Designing a nanobody against a Pseudomonas tetracycline repressor-like protein

This site asks a binder to cover nonpolar side chains without stranding the polar groups among them. Its helices mix leucine, methionine, alanine and glycine with arginine and glutamate, and the neighbouring loops add prolines and backbone groups that are costly to bury without a hydrogen-bond partner. The target is a Pseudomonas protein containing a tetracycline repressor-like C-terminal domain.

Target sequence: MECSVRDRIRRLEVLPNAGMAITGFFAEVLNRTLTDPLHRGCLLVNSALEATAEDPDLRQAIATELETIRCFFRDRLLAFSKQSSGAVVIDGCQGANHLLSVLLGVRVLARVSPDPTCVTEAIEIALNNLGLPPLVHSNVH

Starting nanobody: EVQLVESGGGLVQAGGSLRLSCVASGIILDPLINAWYRQPPGNERDWVATIFNDEIDYADSVKGRFTVSRDNAKNTLYLQMNSLEPEDTATYYCWDFSNDIWGQGTLVTVSS

Folding the sequences together gives this model.
């Protein structure tokens, strides 16, 4: 299967609400993590942990895919800051790096732990820290 | 066979109401993200509304007049259209995020 990350990004980029696009990205990641009995992730993201200097072509392919994801997060964060009336200005580059780190961490946690709580909490905290929509409907905000 | 089927379109006078349905078969609608789009005659497809979890986001041109709902038990997405205007004339499509599929569309014609 072609890496579904590019397909996910393409589908989410057409959503007018940039915050929903980012939260939707993580919601799908979480849903696939919880419903995949083989606990498989995107092979390219998982391969980032195995990349070595001895395989520069693989390392470059991984870096390219990670950059694609970082650009998606950055572009959606910039759009979100424009859409959010009275919202905090978010540094798109810093926010994107944070979200990418959370994504990679979630993939690692999902492979070694059957408990979805840690993965869900990591995502929710990251979304909340950036003022993004939560994974679940919340009346507290 | 995987498909979305819209229904409920038709001819209606300005100020009238219609309720569109989108029934999924062969798949389960994404519990998080579904949307309605419309294509006015001779124009590009325009976004109408997105339902994301329990939140709904509407295009400015339909806000206050259109209402989206979803019945997961019936695998159905709805669009209630009130106070219809001739500018609402279009073929209406539903879209499912998880499967990236579109319905065949249902035509709504609003006469002045």
């Amino acid at each position: 299967m072609e890496c579904s990350v590019r397909d996910r990004i393409r589908r989410l980029e057409v959503l007018p609400n940039a915050g929903m696009a980012i939260t939707g990205f993580f919601a799908e990641v979480l849903n696939r993590t919880l419903t995949d009995p083989l606990h498989r992730g995107c092979l390219l993201v998982n391969s980032a942990l195995e990349a070595t200097a001895e395989d520069p072509d693989l390392r470059q392919a991984i870096a390219t895919e990670l950059e694609t994801i970082r650009c998606f997060f950055r572009d959606r964060l910039l759009a979100f800051s424009k859409q959010s009336s009275g919202a905090v200005v978010i540094d798109g580059c810093q926010g994107a790096n944070h979200l990418l780190s959370v994504l990679l961490g979630v993939r690692v946690l999902a492979r070694v732990s059957p408990d979805p709580t840690c993965v869900t909490e990591a995502i929710e905290i990251a979304l909340n820290n950036l003022g993004l929509p939560p994974l679940v409907h919340s009346n507290v905000h | 066979e995987v498909q979305l089927v819209e229904s409920g379109g038709g001819l209606v006078q300005a100020g009238g109401s219609l309720r569109l349905s989108c029934v999924a078969s062969g798949i389960i609608l994404d519990p998080l993200i579904n949307a309605w789009y419309r294509q006015p005659p001779g124009n590009e497809r325009d976004w109408v509304a997105t339902i994301f979890n329990d939140e709904i986001d509407y295009a400015d041109s339909v806000k206050g007049r259109f209402t989206v709902s979803r019945d997961n038990a019936k695998n159905t997405l709805y669009l209630q259209m009130n106070s219809l205007e001739p500018e609402d004339t279009a073929t209406y499509y539903c879209w499912d995020f998880s499967n990236d599929i579109w319905g065949q569309g249902t035509l709504v014609t609003v006469s002045s």

Every structure and binding outcome here is a computational prediction, not a measurement. Numbering runs sequentially along each chain and follows no antibody scheme. All substitutions are in the binder, and each mutant is made from the running best and compared with it.

1. Ile33Leu, Asn53His and Phe97Tyr alter CDR1, CDR2 and CDR3, respectively. The starting nanobody cannot be placed reliably on the target, so the old residues have no assignable contacts. The mutant is predicted to bind worse, and the start remains the running best. Its placement is also uncertain, leaving no structural explanation.

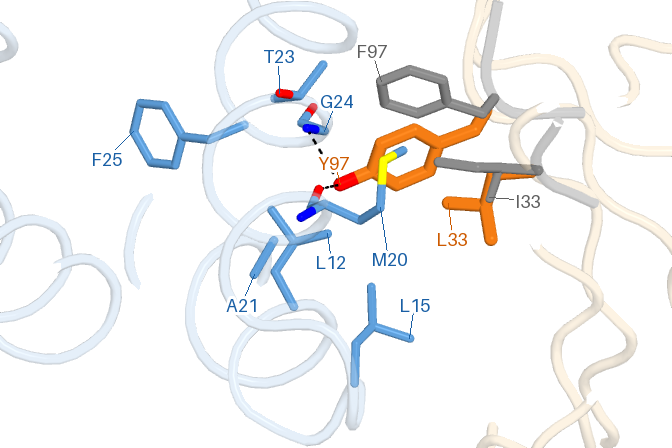
Phe97Tyr and Ile33Leu near target Leu12, Leu15 and Met20, with the old binder laid onto the new pose, old side chains in gray, new ones in orange and target residues in blue. These views use one predicted model apiece and draw its polar contacts as dashes; the description keeps to bonds found in a majority of the models.

2. Phe52Leu and Asp54Glu in CDR2 come with Ser98Tyr in CDR3, again with no earlier contacts to consult. The combination is predicted to be beneficial and is carried forward. A defined pose emerges: Leu52 rests on target Met20, Thr23 and Gly24, and Glu54 meets target His137. Tyr98 lies against target Glu28 and hydrogen-bonds through its backbone to target Arg11. Leucine may fit the helix surface around the glycine better than a rigid ring, though no substitution can be credited alone.

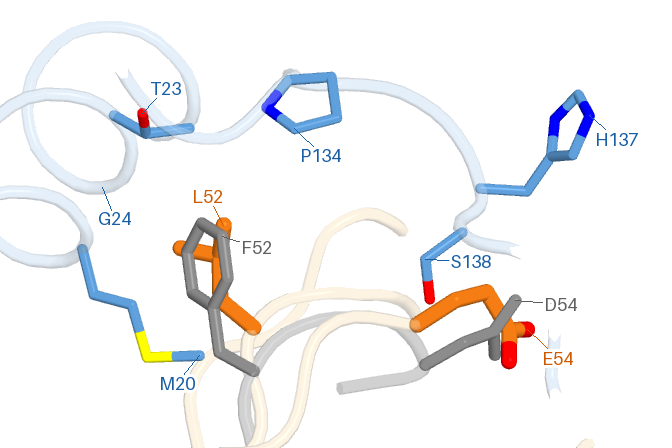
Phe52Leu and Asp54Glu beside target Met20, Thr23, Gly24 and His137.

3. Asn53Leu replaces a CDR2 residue that hydrogen-bonds to the backbone of target Leu135. By the model, this mutant is less likely to bind, so asparagine stays. Leu53 touches target Leu135 without the hydrogen bond, and binder Thr50 loses contact with target Met20. Leucine's packing apparently does not repay those losses.

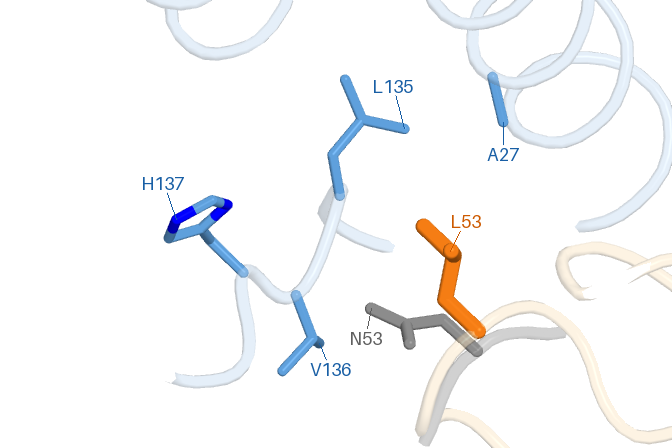
Asn53Leu with target Ala27, Leu135, Val136 and His137.

4. Thr50Ile, Glu55Lys and Asp57Ser all fall in CDR2. Thr50 sits against target Met20, Glu55 grazes target Met20 and Pro134, and Asp57 contacts target Met20 while hydrogen-bonding to target Asn17. The set is predicted to be strongly deleterious and is dropped. No reliable pose remains. Shortening residue 57 could break its hydrogen bond, but extra bulk at 50 or the charge reversal at 55 could also be responsible.

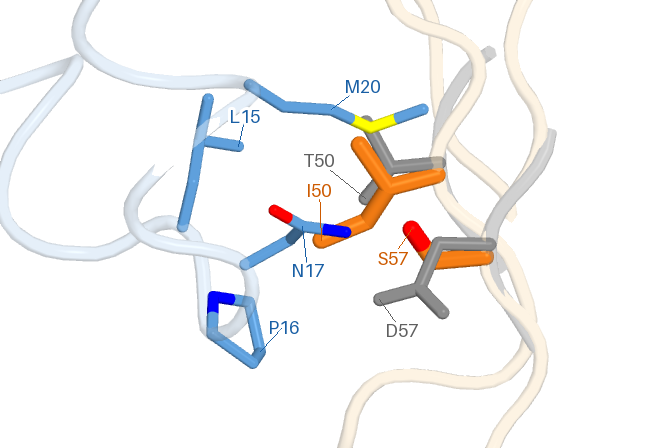
Asp57Ser and Thr50Ile, laid onto the earlier design's pose, near target Leu15, Pro16, Asn17 and Met20.

5. Leu29Pro changes a CDR1 residue with no persistent target contact. Predicted binding is far worse, and leucine is retained. The nanobody no longer has a dependable placement. Proline restricts the backbone and removes its amide hydrogen, so a distorted loop is a plausible cause.

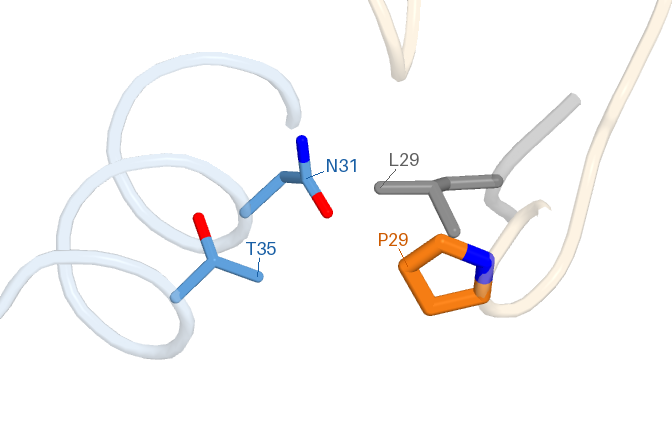
Leu29Pro with target Asn31 and Thr35.

6. Glu55Asn shortens and neutralizes the CDR2 side chain that brushes target Met20 and Pro134. The mutant is predicted to bind better and becomes the running best. Asn55 hydrogen-bonds to the backbone of target Pro134 and to target His137. An amide can donate a hydrogen bond to a backbone carbonyl, which a carboxylate cannot, and this probably explains its fit to the target loop.

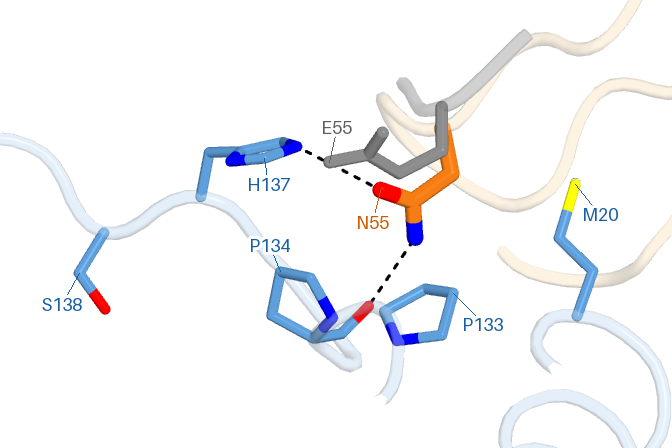
Glu55Asn beside target Met20, Pro133, Pro134 and His137.

7. Leu52Glu is paired with Asp100Thr. Leu52 in CDR2 covers target Met20, Thr23 and Gly24, while Asp100 in CDR3 forms a salt bridge with target Arg11. The model makes this mutant much less likely to bind, and neither substitution is kept. The pose becomes uncertain. Burying a charge on a largely nonpolar patch and removing an ion pair could each be costly, and their effects cannot be separated here.

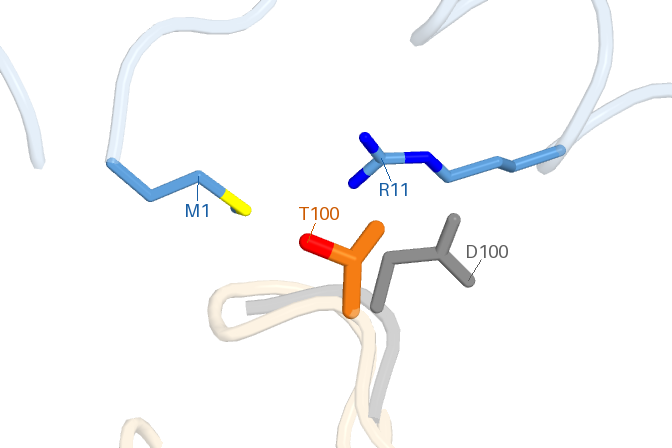
Asp100Thr, laid onto the earlier design's pose, near target Met1 and Arg11.

8. Asp57Glu adds a methylene to the CDR2 acid lying against target Asn17 and Met20. The predicted effect is strongly deleterious, so aspartate stays. Glu57 still touches both residues and even hydrogen-bonds to target Asn17, so the contacts do not explain the result.

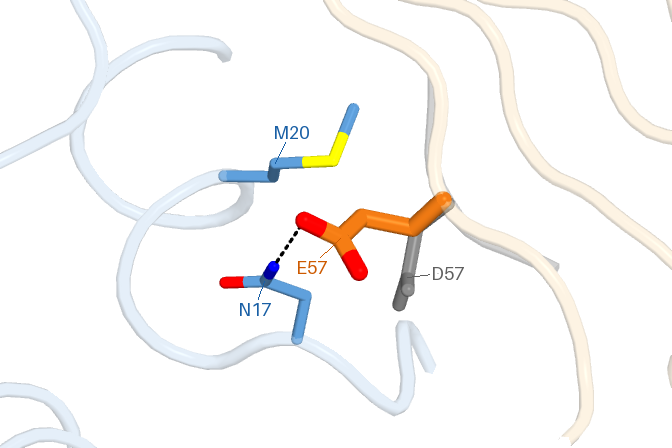
Asp57Glu beside target Asn17 and Met20.

9. Ile33Val in CDR1 accompanies Tyr98Arg and Asn99His in CDR3. Ile33 rests on target Gly24, Tyr98 now only skims target Arg11, Glu28, Asn31 and Thr35, and Asn99 grazes target Met1 and Arg11. The mutant is predicted to bind worse and is set aside. Val33 has no lasting contact, Arg98 makes a backbone hydrogen bond to target Arg11, and His99 just reaches that same arginine. Valine may be too short for the helix, and added positive charge near the target's arginines may also hurt.

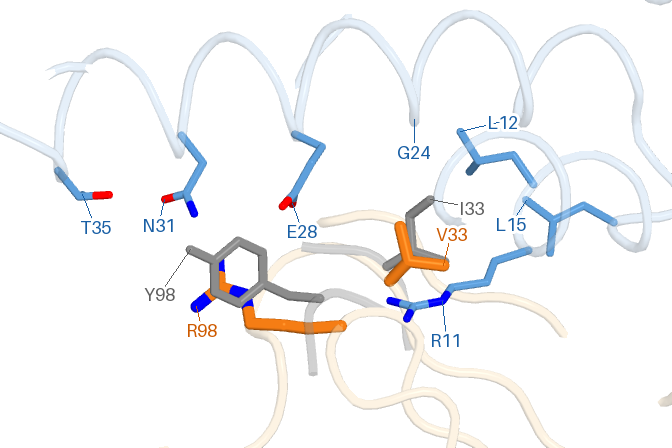
Tyr98Arg and Ile33Val with target Arg11, Leu15, Gly24 and Glu28.

10. Asn53Tyr and Phe97Asn add a ring to CDR2 and remove one from CDR3. Asn53 hydrogen-bonds to the backbone of target Leu135. Phe97 contacts target Arg8, Arg11, Leu12 and Glu28, and its backbone hydrogen-bonds to that Arg11. Together the substitutions are predicted to be beneficial, and both enter the running best. Tyr53 spans target Ala27 and Leu135. Asn97 keeps the backbone bond and adds hydrogen bonding to target Arg11, including its main chain. Binder Ile33 and Trp95 gain contact with target Leu15, although binder Asp100 loses its salt bridge to target Arg11. The smaller residue 97 may let the binder settle closer, and a ring at 53 may replace the lost hydrogen bond better than leucine does, but neither effect is isolated.

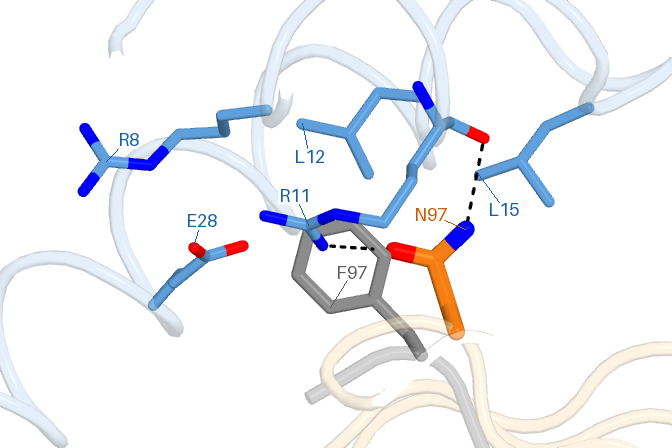
Phe97Asn among target Arg8, Arg11, Leu12, Leu15 and Glu28.

11. Leu32Met in CDR1 is combined with Ile51Leu and Tyr53Phe in CDR2. Leu32 lightly touches target Asn31, Ile51 grazes target Met20, and Tyr53 lies on target Ala27 and Leu135. Binding is less likely by the model, and the running best stands. Met32 presses against target Asn31, Phe53 keeps the ring's contacts and adds target Val136, and Leu51 has no steady partner. The added packing does not account for the decline, which might instead reflect a change in loop shape.

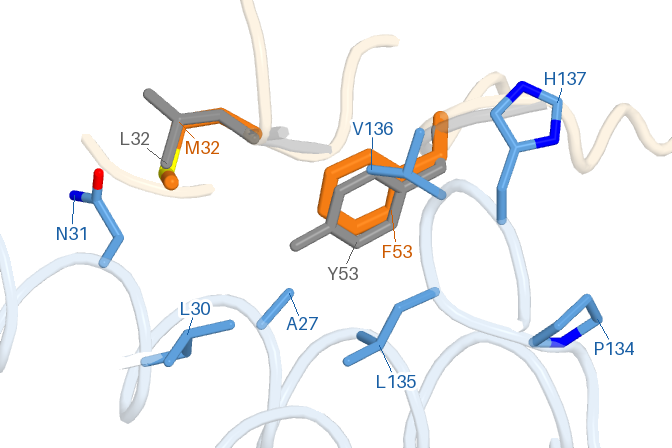
Tyr53Phe and Leu32Met near target Ala27, Asn31, Leu135 and Val136.

12. Tyr53Phe alone removes the hydroxyl from the ring on target Ala27 and Leu135. It is predicted to be neutral, and tyrosine stays. Phe53 has the same partners, suggesting that the hydroxyl contributes little. This also points to Leu32Met, Ile51Leu or both as the liability in mutant 11.

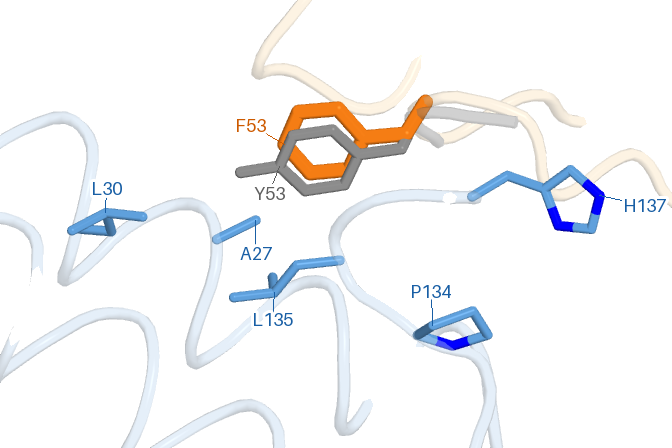
Tyr53Phe with target Ala27, Leu30, Leu135 and His137.

13. Asp30Ser and Pro31Asp in CDR1 come with Ile56Arg in CDR2. Binder Pro31 brushes target Asn31, while Asp30 and Ile56 have no consistent target contact. This mutant is more likely to bind, by the model, and all three substitutions are carried forward. Ser30 and Asp31 make no stable contact, and Arg56 only skims target Met20. Direct contacts explain little, so the benefit may come through loop conformation.

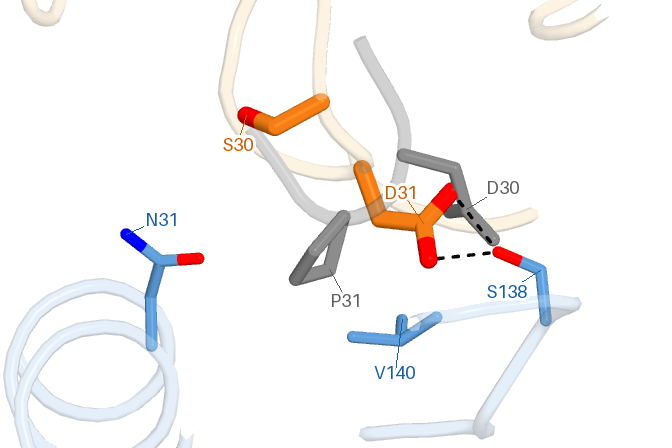
Pro31Asp and Asp30Ser with target Asn31, Ser138 and Val140.

14. Leu32Ile is paired with Tyr53Phe. Leu32 now lies against target Ala27, Glu28 and Asn31, and Tyr53 against target Leu135, Val136 and His137. The pair is predicted to be deleterious and is not kept. Ile32 loses steady contact, and binder Leu52 parts from target Met20 and Gly24. There are gains too: Phe53 adds target Ala27, binder Ile33 reaches target Gly24, binder Asn55 meets target Met20, and the backbone of binder Tyr98 bonds to target Arg11. Since Tyr53Phe is neutral in an earlier background, the likelier cause is isoleucine, whose branch next to the backbone may disturb packing along the helix.

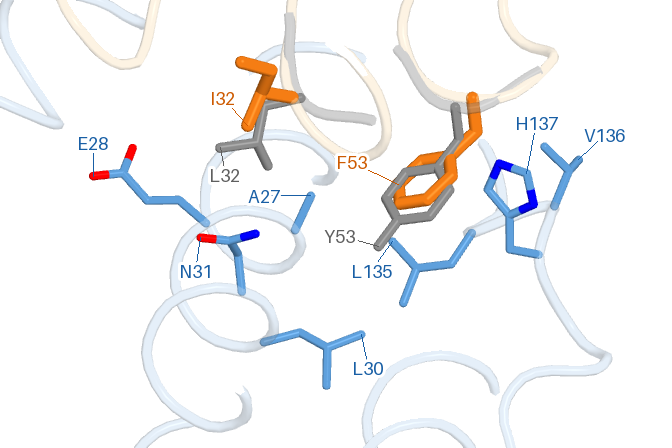
Tyr53Phe and Leu32Ile beside target Ala27, Glu28, Asn31, Leu135 and His137.

15. Asp31Pro, Asn55Gln and Asn97Leu change one residue in each CDR. Asp31 has no steady partner, Asn55 touches target Pro133 and bonds to the backbone of target Pro134, and Asn97 hydrogen-bonds with target Arg11. The prediction is for worse binding, leaving the running best unchanged. Pro31 makes no lasting contact, while Gln55 keeps the bond to target Pro134 and rests against it. Leu97 contacts target Arg11, Leu12 and Leu15 but retains only the hydrogen bond from its own backbone. Binder Trp95 gains packing with target Arg11, and binder Tyr98 a backbone bond to it. The lost polar bonds at 97 may outweigh these gains, although the other substitutions could contribute.

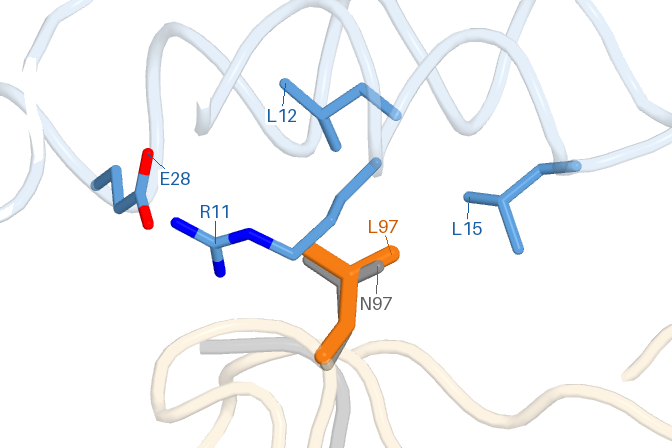
Asn97Leu among target Arg11, Leu12, Leu15 and Glu28.

The overall best is mutant 13, which has a confidently modelled interface and is predicted to bind far better than the start. It carries Asp30Ser, Pro31Asp, Phe52Leu, Asn53Tyr, Asp54Glu, Glu55Asn, Ile56Arg, Phe97Asn and Ser98Tyr.

Final nanobody: EVQLVESGGGLVQAGGSLRLSCVASGIILSDLINAWYRQPPGNERDWVATILYENRDYADSVKGRFTVSRDNAKNTLYLQMNSLEPEDTATYYCWDNYNDIWGQGTLVTVSS

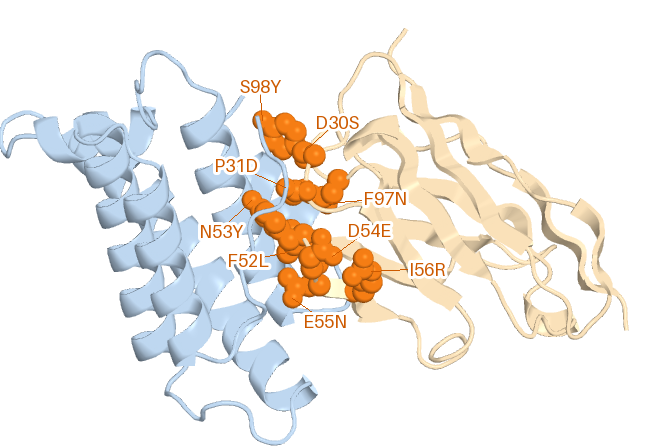
The whole final complex, with the target in pale blue, the binder in pale orange and side chains that differ from the start as orange spheres.

For this target, the predictions favor nonpolar side chains of suitable shape over the helices. Binder Leu52 covers target Met20, Thr23 and Gly24, with binder Thr50 also on the methionine, and binder Leu32 covers target Ala27, Glu28 and Asn31. Binder Ile33 and Trp95 meet target Leu15, and framework Trp47 meets target Pro16. At binder position 53, either tyrosine or phenylalanine suits the loop around target Leu135.

Around that packing, the predictions favor short polar residues: binder Asn55 for the backbone of target Pro134, Asp57 for target Asn17, and Asn97 for target Arg11. Nearby, binder Tyr98 rests on target Glu28, and binder Asp100 forms a salt bridge with target Arg10 in the final pose.

The clearest things to avoid in the binder, by the model, are proline at 29, glutamate at 57 and, less severely, leucine at 53. A charge at 52, isoleucine or methionine at 32, valine at 33 and leucine at 97 also look unfavorable, though that evidence comes only from combined substitutions.